Design review of a minibinder against ChaC

The starting design is a 94-residue minibinder that rests two helices against the cation transport regulator ChaC from Bacillaceae. All structures here are predicted, and each judgment of binding is computed from them rather than measured.

Target sequence: MYYFAYGSCMNVRDIKRTVDAKPVGAAVLKDYRFGYRAYSKARKGGVADIIPETGNEVEGILFEVPDFKGLDKREGHPHFYERIEVNVQLLETKEWVKAKTYSVVEKSEVDIAPFAYYSSLIIEGAKELTEEYQQKIKVLTKKLQNDPQSYE

Starting design: QSAAAIAKNARFLRFLIASLAQMKEVLEEDPDPEEREMIKRNLRRLQSHFRPFLAGGGVEGNEDLQALAATVERMMRELEQLIAEQERREAEQQ

The predicted pose of the binder on its target:
């Protein structure tokens, strides 16, 4: 089974605490935008989400997983995150892969600043993504964490 | 206000209530200073969206929306008070 991770689960050490995940490679999800669109008590801040948006892209890591039981529990499925089906394109091979991913059920209209530890998992996990995308995520994250009035 | 606008505004206010409730739970679990600072930053962000929403008449003429907004205001004051109390205790320990 294929799982597309775009948040803290991109960090291989972190996802392996939840499920026996084998990395396949960096991939792109088209017509979505990355944002921090829900508050999580467990993460003590904003958590990663994907928002439908034509012409935008989200990068992440494609994993092979045995099942979704651990991920469903970790993500609070089906009430906090819903599991959806997406098509992602592997960056290296350009192959299209049908995968499952998680999207916030009740999205905020505004980004919520993530706690430092949570965002560090995303930034570390993003090291194999394109450099342009890594900078985009770092810029967004730092702006939210450093200036509560700067971004809408 | 149209039915669609009322529904949208209600979703926004309920999102604020849900987020503030979770932030309160984190504060009640004795956060360290860095965790508390992130809650303060997020409270300011939510306030920066809520204040213009009210000033723009987001609840005007609707008693249900006004009740939700009053709940939001009360919860924001409660969080401010909890944060101030915890910061006072921390300063006294130093």
């Amino acid at each position: 089974m294929y799982y597309f991770a775009y948040g803290s689960c991109m960090n291989v050490r972190d996802i392996k605490r939840t499920v026996d995940a084998k990395p396949v490679g960096a991939a792109v999800l088209k017509d979505y935008r990355f944002g921090y669109r829900a508050y999580s008590k467990a993460r003590k801040g904003g958590v990663a989400d994907i928002i439908p948006e034509t012409g935008n892209e989200v990068e992440g890591i494609l994993f092979e997983v045995p099942d979704f039981k651990g991920l469903d529990k970790r993500e609070g499925h089906p009430h906090f995150y819903e599991r959806i089906e997406v098509n992602v394109q592997l960056l290296e091979t350009k192959e299209w892969v049908k995968a499952k991913t998680y999207s916030v059920v009740e999205k905020s209209e505004v980004d919520i600043a993530p706690f430092a530890y949570y965002s560090s998992l995303i930034i570390e996990g993003a090291k194999e993504l394109t450099e342009e995308y890594q900078q985009k995520i770092k810029v967004l994250t730092k702006k939210l964490q450093n200036d509560p009035q700067s971004y809408e | 206000q149209s039915a669609a606008a009322i529904a949208k505004n209600a979703r926004f206010l309920r999102f604020l209530i849900a987020s503030l409730a979770q932030m309160k739970e984190v504060l009640e679990e004795d956060p360290d200073p860095e965790e508390r600072e992130m809650i303060k930053r997020n409270l300011r962000r939510l306030q920066s969206h809520f204040r213009p929403f009210l000033a723009g008449g987001g609840v005007e003429g609707n008693e249900d929306l006004q009740a939700l907004a009053a709940t939001v205001e009360r919860m924001m004051r409660e969080l401010e008070q909890l944060i101030a109390e915890q910061e006072r205790r921390e300063a006294e320990q130093q």

On the binder's first helix, Gln22 hydrogen bonds to the backbone of target Tyr39 and Lys41, while Glu25 and Glu29 form salt bridges with that lysine. Binder Met23 and Val26 add nonpolar contact in the same area, and Phe15 lies against target Ser108 and Ile112.

On the second helix, Glu35 pairs with target Lys44, while Glu34, Met38, Asn42 and His49 follow the target loop from Val110 to Phe115. Binder Arg41 and Arg45 hydrogen bond to the backbone of target Gln145 and Asp111, respectively. Each candidate is made from the running best, initially this design.

Candidate 1, p.Glu29Asp + p.Arg45Glu, is flagged for a large predicted loss of affinity. The shorter aspartate may struggle to reach target Lys41. Glutamate at binder position 45 cannot donate arginine's hydrogen bond to the backbone of target Asp111, and it brings a negative charge toward that acidic residue. No reliable bound structure emerges, so both explanations are inferences from the old contacts. The starting design stays.

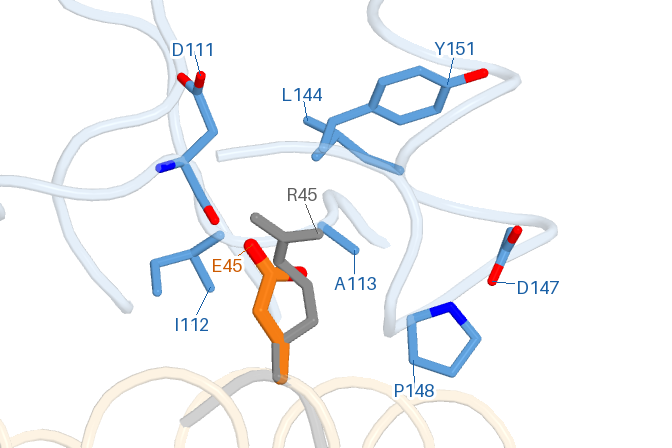
The p.Arg45Glu replacement is laid onto the earlier pose near target Asp111, Leu144 and Tyr151, with the old side chain gray, the new one orange and target residues blue. The close-ups each come from a single predicted structure, whose polar contacts are dashed; the text follows the consensus of the predictions, so the two can differ.

With p.Phe15Ile + p.Ser19Ala, candidate 2 is predicted to form the complex far more readily. Binder Ile15 keeps phenylalanine's contact with target Ser108 but exchanges Ile112 for Glu106 and Lys107, suggesting that a compact, branched side chain fits this loop better. Binder residue 19 only grazes target Tyr39 before and after, although alanine may steady the helix. Their shares of the gain cannot be separated, and both enter the running best.

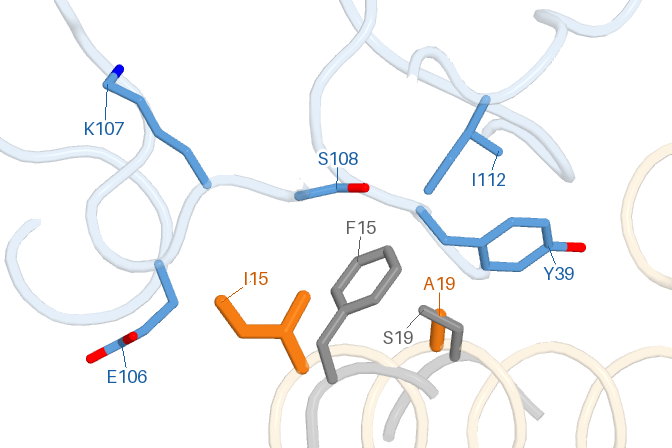
The p.Phe15Ile + p.Ser19Ala replacements appear with target Tyr39, Glu106, Lys107, Ser108 and Ile112.

For candidate 3, p.Gln22Glu + p.Arg41Asn, the computed verdict is essentially unchanged binding. Binder Glu22 still lies against target Tyr39 and Lys41 but keeps only the backbone hydrogen bond to Lys41. Binder Asn41 bonds to the backbone of target Leu144 as well as Gln145 and touches Pro148, while binder Arg45 gains a bond to the backbone of target Asp147. Gains and losses may cancel, or each may matter little. Neither replacement is kept.

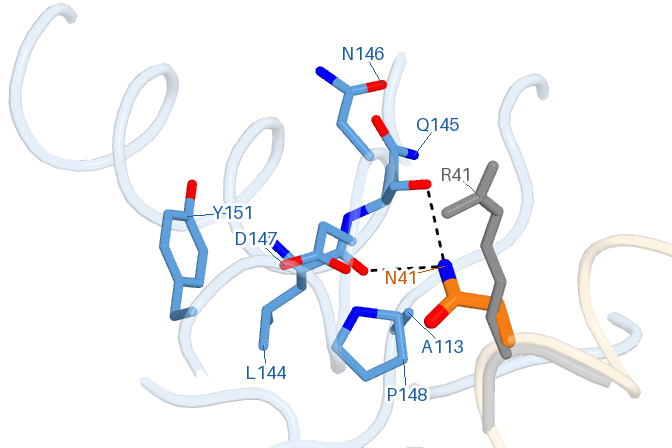
The p.Arg41Asn replacement is shown beside target Leu144, Gln145, Asp147 and Pro148.

The model suggests that candidate 4, p.Glu25Gln + p.Met38Gln, leaves affinity lower than before. Binder Gln25 still touches target Lys41 but has no charge for a salt bridge. At binder position 38, glutamine retains contact with target Phe115 and loses methionine's contacts with Ala113 and Gln145. Either the missing charge pair or a polar amide on a largely nonpolar patch could be responsible. Candidate 2 remains the running best.

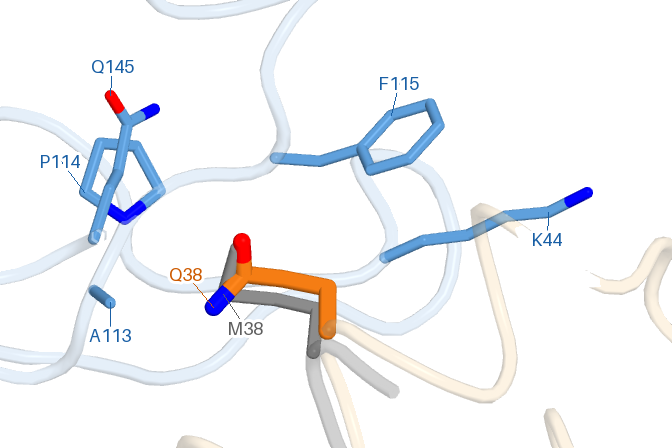
The p.Met38Gln replacement is shown with target Ala113, Pro114, Phe115 and Gln145.

Candidate 5, p.Ile15Phe + p.Ala19Val, draws a flag for a predicted affinity loss. The restored binder Phe15 returns to target Ser108 and Ile112, giving up Glu106 and Lys107. Binder Val19 now presses on target Tyr39, and binder Gln22 loses its hydrogen bond to that residue's backbone. The result fits a preference for isoleucine at 15, but valine could also crowd the tyrosine or weaken the helix. Ile15 and Ala19 stay in the binder.

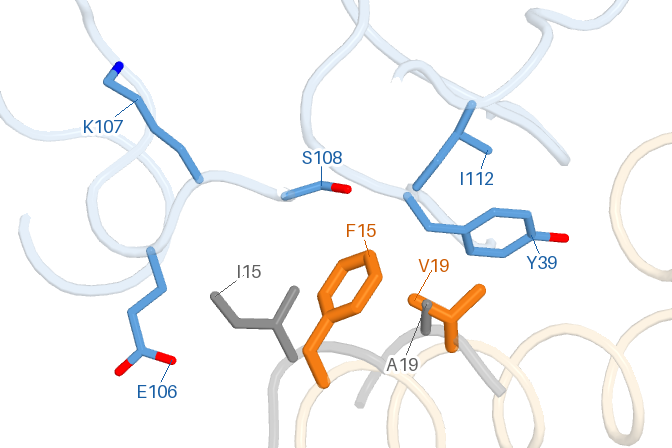
The p.Ile15Phe + p.Ala19Val replacements are drawn with target Tyr39, Glu106 through Ser108, and Ile112.

Upon p.Glu34Phe + p.Glu35Trp, in candidate 6, the complex is expected to form far less readily. Both binder glutamates lie against target Phe115 in the running best, and Glu35 also forms the salt bridge to target Lys44. Aromatic rings can suit a phenylalanine neighbor, but these remove a charge pair and add considerable bulk. Those are plausible causes only, since the variant cannot be placed with confidence. It is set aside.

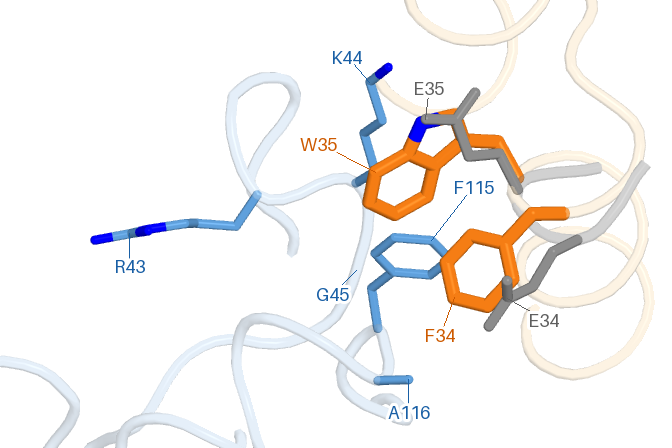
The p.Glu34Phe + p.Glu35Trp replacements are overlaid on the earlier pose near target Lys44, Phe115 and Ala116.

The predicted verdict on candidate 7, p.Met23Leu + p.His49Leu, is greatly reduced binding. In the running best, binder Met23 rests on target Tyr39 and binder His49 on target Val110. Leucine might fit less well than the flexible methionine or the flat histidine ring. However, the variant has no dependable pose, and the old contacts do not explain so large a loss. Both replacements are dropped.

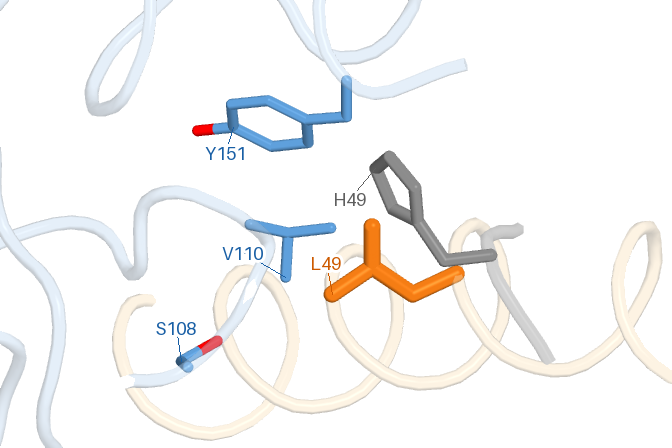
The p.His49Leu replacement is placed on the earlier pose beside target Ser108, Val110 and Tyr151.

Modelling indicates that candidate 8, p.Gln22Tyr + p.Asn42Val, leaves affinity far lower. The original binder amides both hydrogen bond to target backbone, Gln22 at Tyr39 and Lys41, and Asn42 at Ala113. Valine's side chain cannot make such a bond, and tyrosine puts its polar group much farther out. The new arrangement is uncertain, but disturbing an attachment on each helix at once is a reasonable explanation. The running best is unchanged.

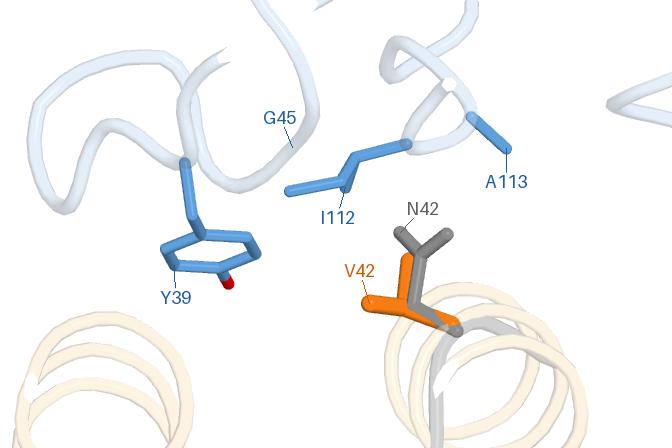
The p.Asn42Val replacement is superimposed on the earlier pose with target Tyr39, Gly45, Ile112 and Ala113.

The flag on candidate 9, p.Arg41Phe + p.Arg45Trp, is a steep predicted fall in affinity. The binder gives up both arginines that bond to the backbone of target Gln145 and Asp111, and the prediction settles on no trustworthy complex. Either those bonds matter or large, rigid rings fit poorly near target Leu144 and Tyr151, and this candidate alone cannot tell which. It is not carried forward.

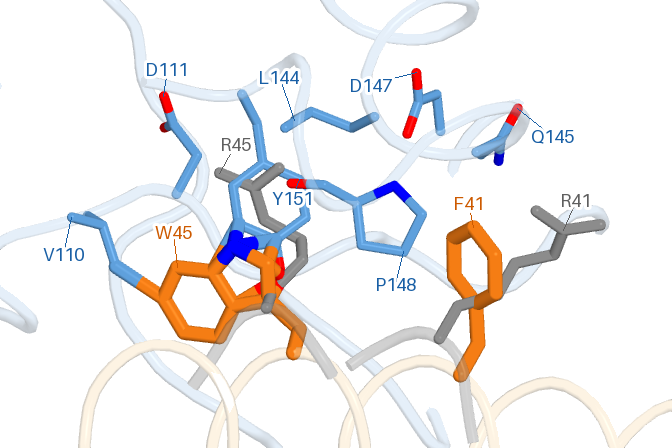
The p.Arg41Phe + p.Arg45Trp replacements appear with target Asp111, Leu144, Gln145 and Tyr151.

With p.Arg41Val + p.Arg45Ile, candidate 10 is predicted to form the complex more readily. Both backbone hydrogen bonds disappear. Binder Val41 only skims target Ala113, Leu144 and Gln145, and binder Ile45 sits just as lightly by target Asp111, Ala113 and Leu144. The arginine bonds are thus dispensable, which points toward bulk or shape as the trouble in candidate 9. Modest nonpolar side chains may suit this partly hydrophobic surface, though such faint contacts do not explain the gain. This becomes the running best.

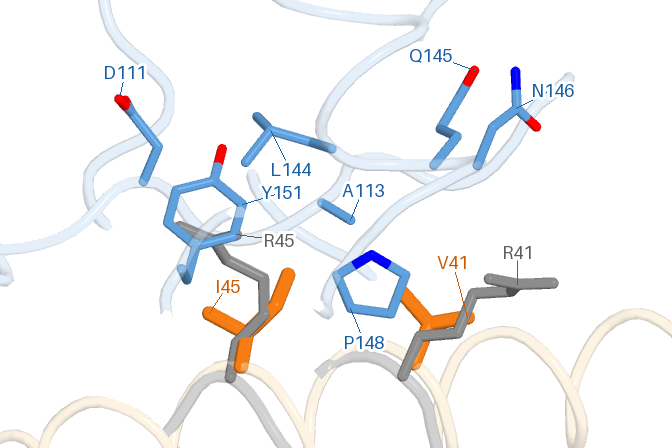
The p.Arg41Val + p.Arg45Ile replacements are shown with target Asp111, Ala113, Leu144 and Gln145.

For candidate 11, p.Glu34Asp + p.Ile39Trp, the modelled verdict is sharply reduced binding. Aspartate shortens the binder side chain that meets target Phe115. Binder Ile39 makes only glancing contact with target Tyr39, but that need not mean there is room for tryptophan. Crowding is a plausible cause, with no reliable structure to confirm it. Candidate 10 stays in place.

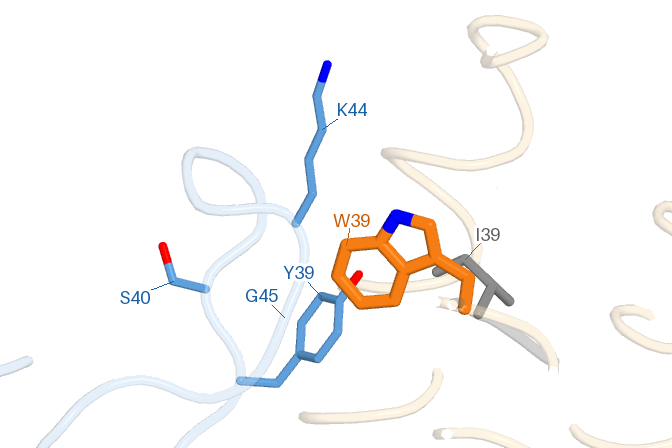
The p.Ile39Trp replacement is laid onto the earlier pose near target Tyr39, Ser40, Lys44 and Gly45.

The model suggests that candidate 12, p.Ala18Lys + p.Ser48Phe, leaves affinity about where it was. Binder Lys18 forms a salt bridge with target Glu106, where alanine has no consistent contact. Binder Phe48 lies on target Gln149, whereas serine just brushes Tyr151. Meanwhile, binder Gln22 loses its bond to the backbone of target Tyr39. The added contacts may be offset by that loss, or be too exposed to contribute much. Neither replacement is retained.

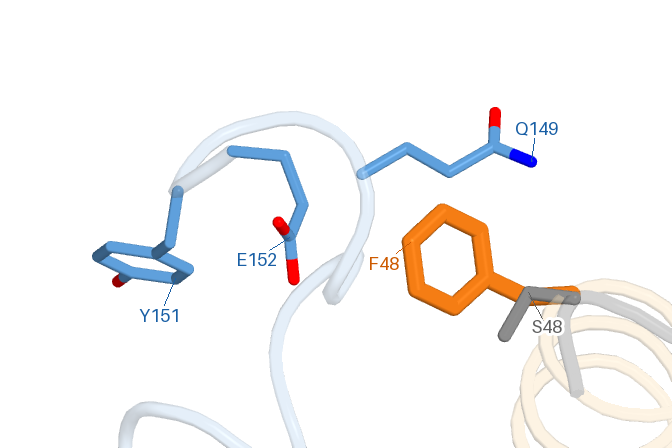
The p.Ser48Phe replacement is drawn beside target Gln149, Tyr151 and Glu152.

Candidate 13, p.Gln22Asp + p.Met23Asp, is flagged for a large computed loss of affinity. Aspartate at binder position 22 is shorter than glutamine and lacks its hydrogen bond donor. At 23, it puts a charge where methionine covers target Tyr39. Nearby target Lys41 apparently cannot compensate, although the lack of a credible pose leaves this an inference. The running best stands.

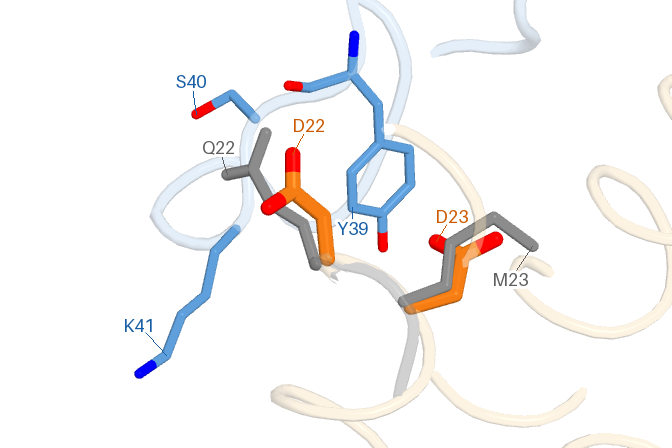
The p.Gln22Asp + p.Met23Asp replacements are overlaid on the earlier pose with target Tyr39, Ser40 and Lys41.

Upon p.Met38Gly + p.Ser48Phe, in candidate 14, the complex is expected to form about as readily. Glycine gives up the contacts of binder Met38 with target Ala113 and Phe115, while binder Phe48 reaches target Gln149 and Tyr151. Either the methionine is dispensable or the phenylalanine makes up for it. The first reading would implicate the lost salt bridge in candidate 4, but no single replacement tests it. The pair is not adopted.

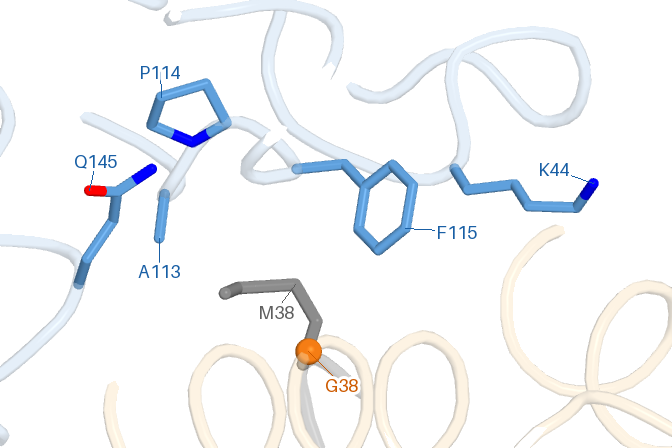
The p.Met38Gly replacement appears with target Lys44, Ala113, Pro114 and Phe115.

The computed verdict on candidate 15, p.Lys8Arg + p.Arg11Lys, is little change in binding. Binder residue 8 grazes target Glu109 in either form, and binder residue 11 loses its faint contact with target Glu106 and Lys107. Both replacements preserve positive charge at the fringe of the interface, which probably accounts for the similar result. The running best keeps its original residues there.

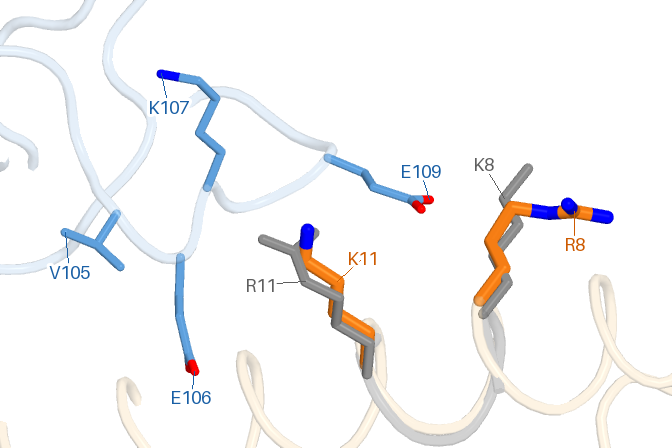
The p.Lys8Arg + p.Arg11Lys replacements are shown near target Val105, Glu106, Lys107 and Glu109.

Modelling suggests that candidate 16, p.Arg11Val + p.Gln22Ile, leaves affinity lower than before. Binder Ile22 still lies against target Tyr39 and Lys41 but makes neither of glutamine's backbone hydrogen bonds, and binder Val11 has no lasting target contact. Binder Val26 also parts from target Lys44, and binder Glu35 from target Phe115, hinting at a shifted fit. Position 22 is the likelier cause, though the charge lost at 11 may contribute. Neither replacement is kept.

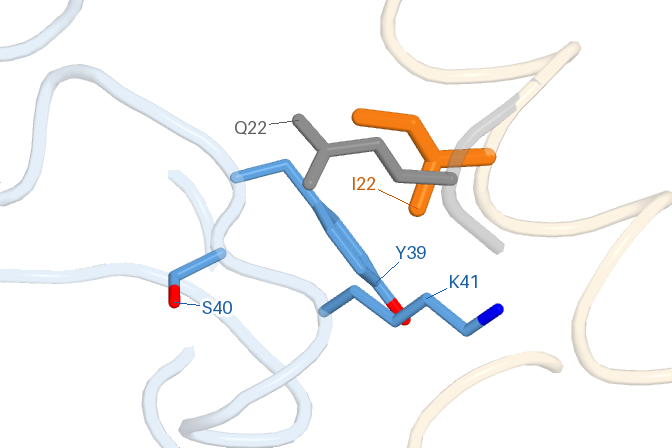
The p.Gln22Ile replacement is drawn with target Tyr39, Ser40 and Lys41.

The best design overall is candidate 10, which carries p.Phe15Ile + p.Ser19Ala + p.Arg41Val + p.Arg45Ile. It is predicted to bind far better than the starting design, and its interface is modelled with confidence. It retains the original salt bridges, and binder Arg44 now rests against target Pro148.

Final design: QSAAAIAKNARFLRILIAALAQMKEVLEEDPDPEEREMIKVNLRILQSHFRPFLAGGGVEGNEDLQALAATVERMMRELEQLIAEQERREAEQQ

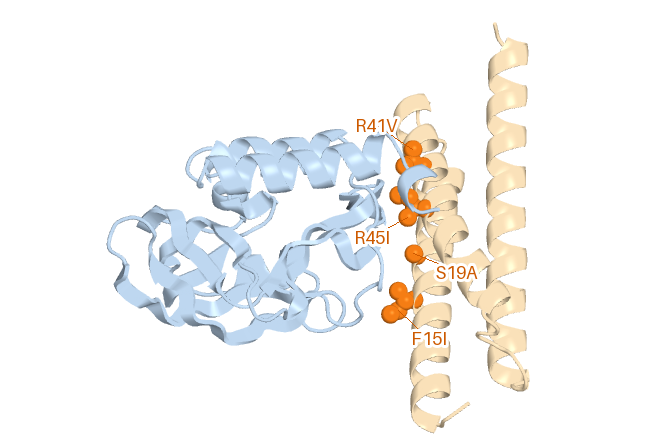
The whole final complex shows the target in pale blue and the binder in pale orange, with side chains that differ from the start as orange spheres.

For this target, the predictions favor a binder that meets the exposed lysines with acids and the accessible backbone with amides. That means binder Glu25 and Glu29 at target Lys41, binder Glu35 at target Lys44, binder Gln22 at the backbone of target Tyr39 and Lys41, and binder Asn42 at that of target Ala113. Glutamate appears tolerable at 22, whereas candidates with aspartate, isoleucine or tyrosine there all fare worse. Around these anchors, the favored binder keeps Met23 on target Tyr39, Val26 by the two lysines, Glu34 on target Phe115 and His49 on target Val110, while its need for Met38 is less certain.

Elsewhere, the predictions favor compact nonpolar binder side chains: isoleucine at 15 with alanine at 19, and valine at 41 with isoleucine at 45. Extra contacts from 18 and 48 bring no evident benefit. Because every replacement is tested with a partner, preferences at single positions remain inferences. With that caution, the predictions argue against large aromatics at binder positions 34, 35, 39, 41 and 45, against negative charge at 23 or 45, and against giving up the salt bridges to the target's Lys41 and Lys44.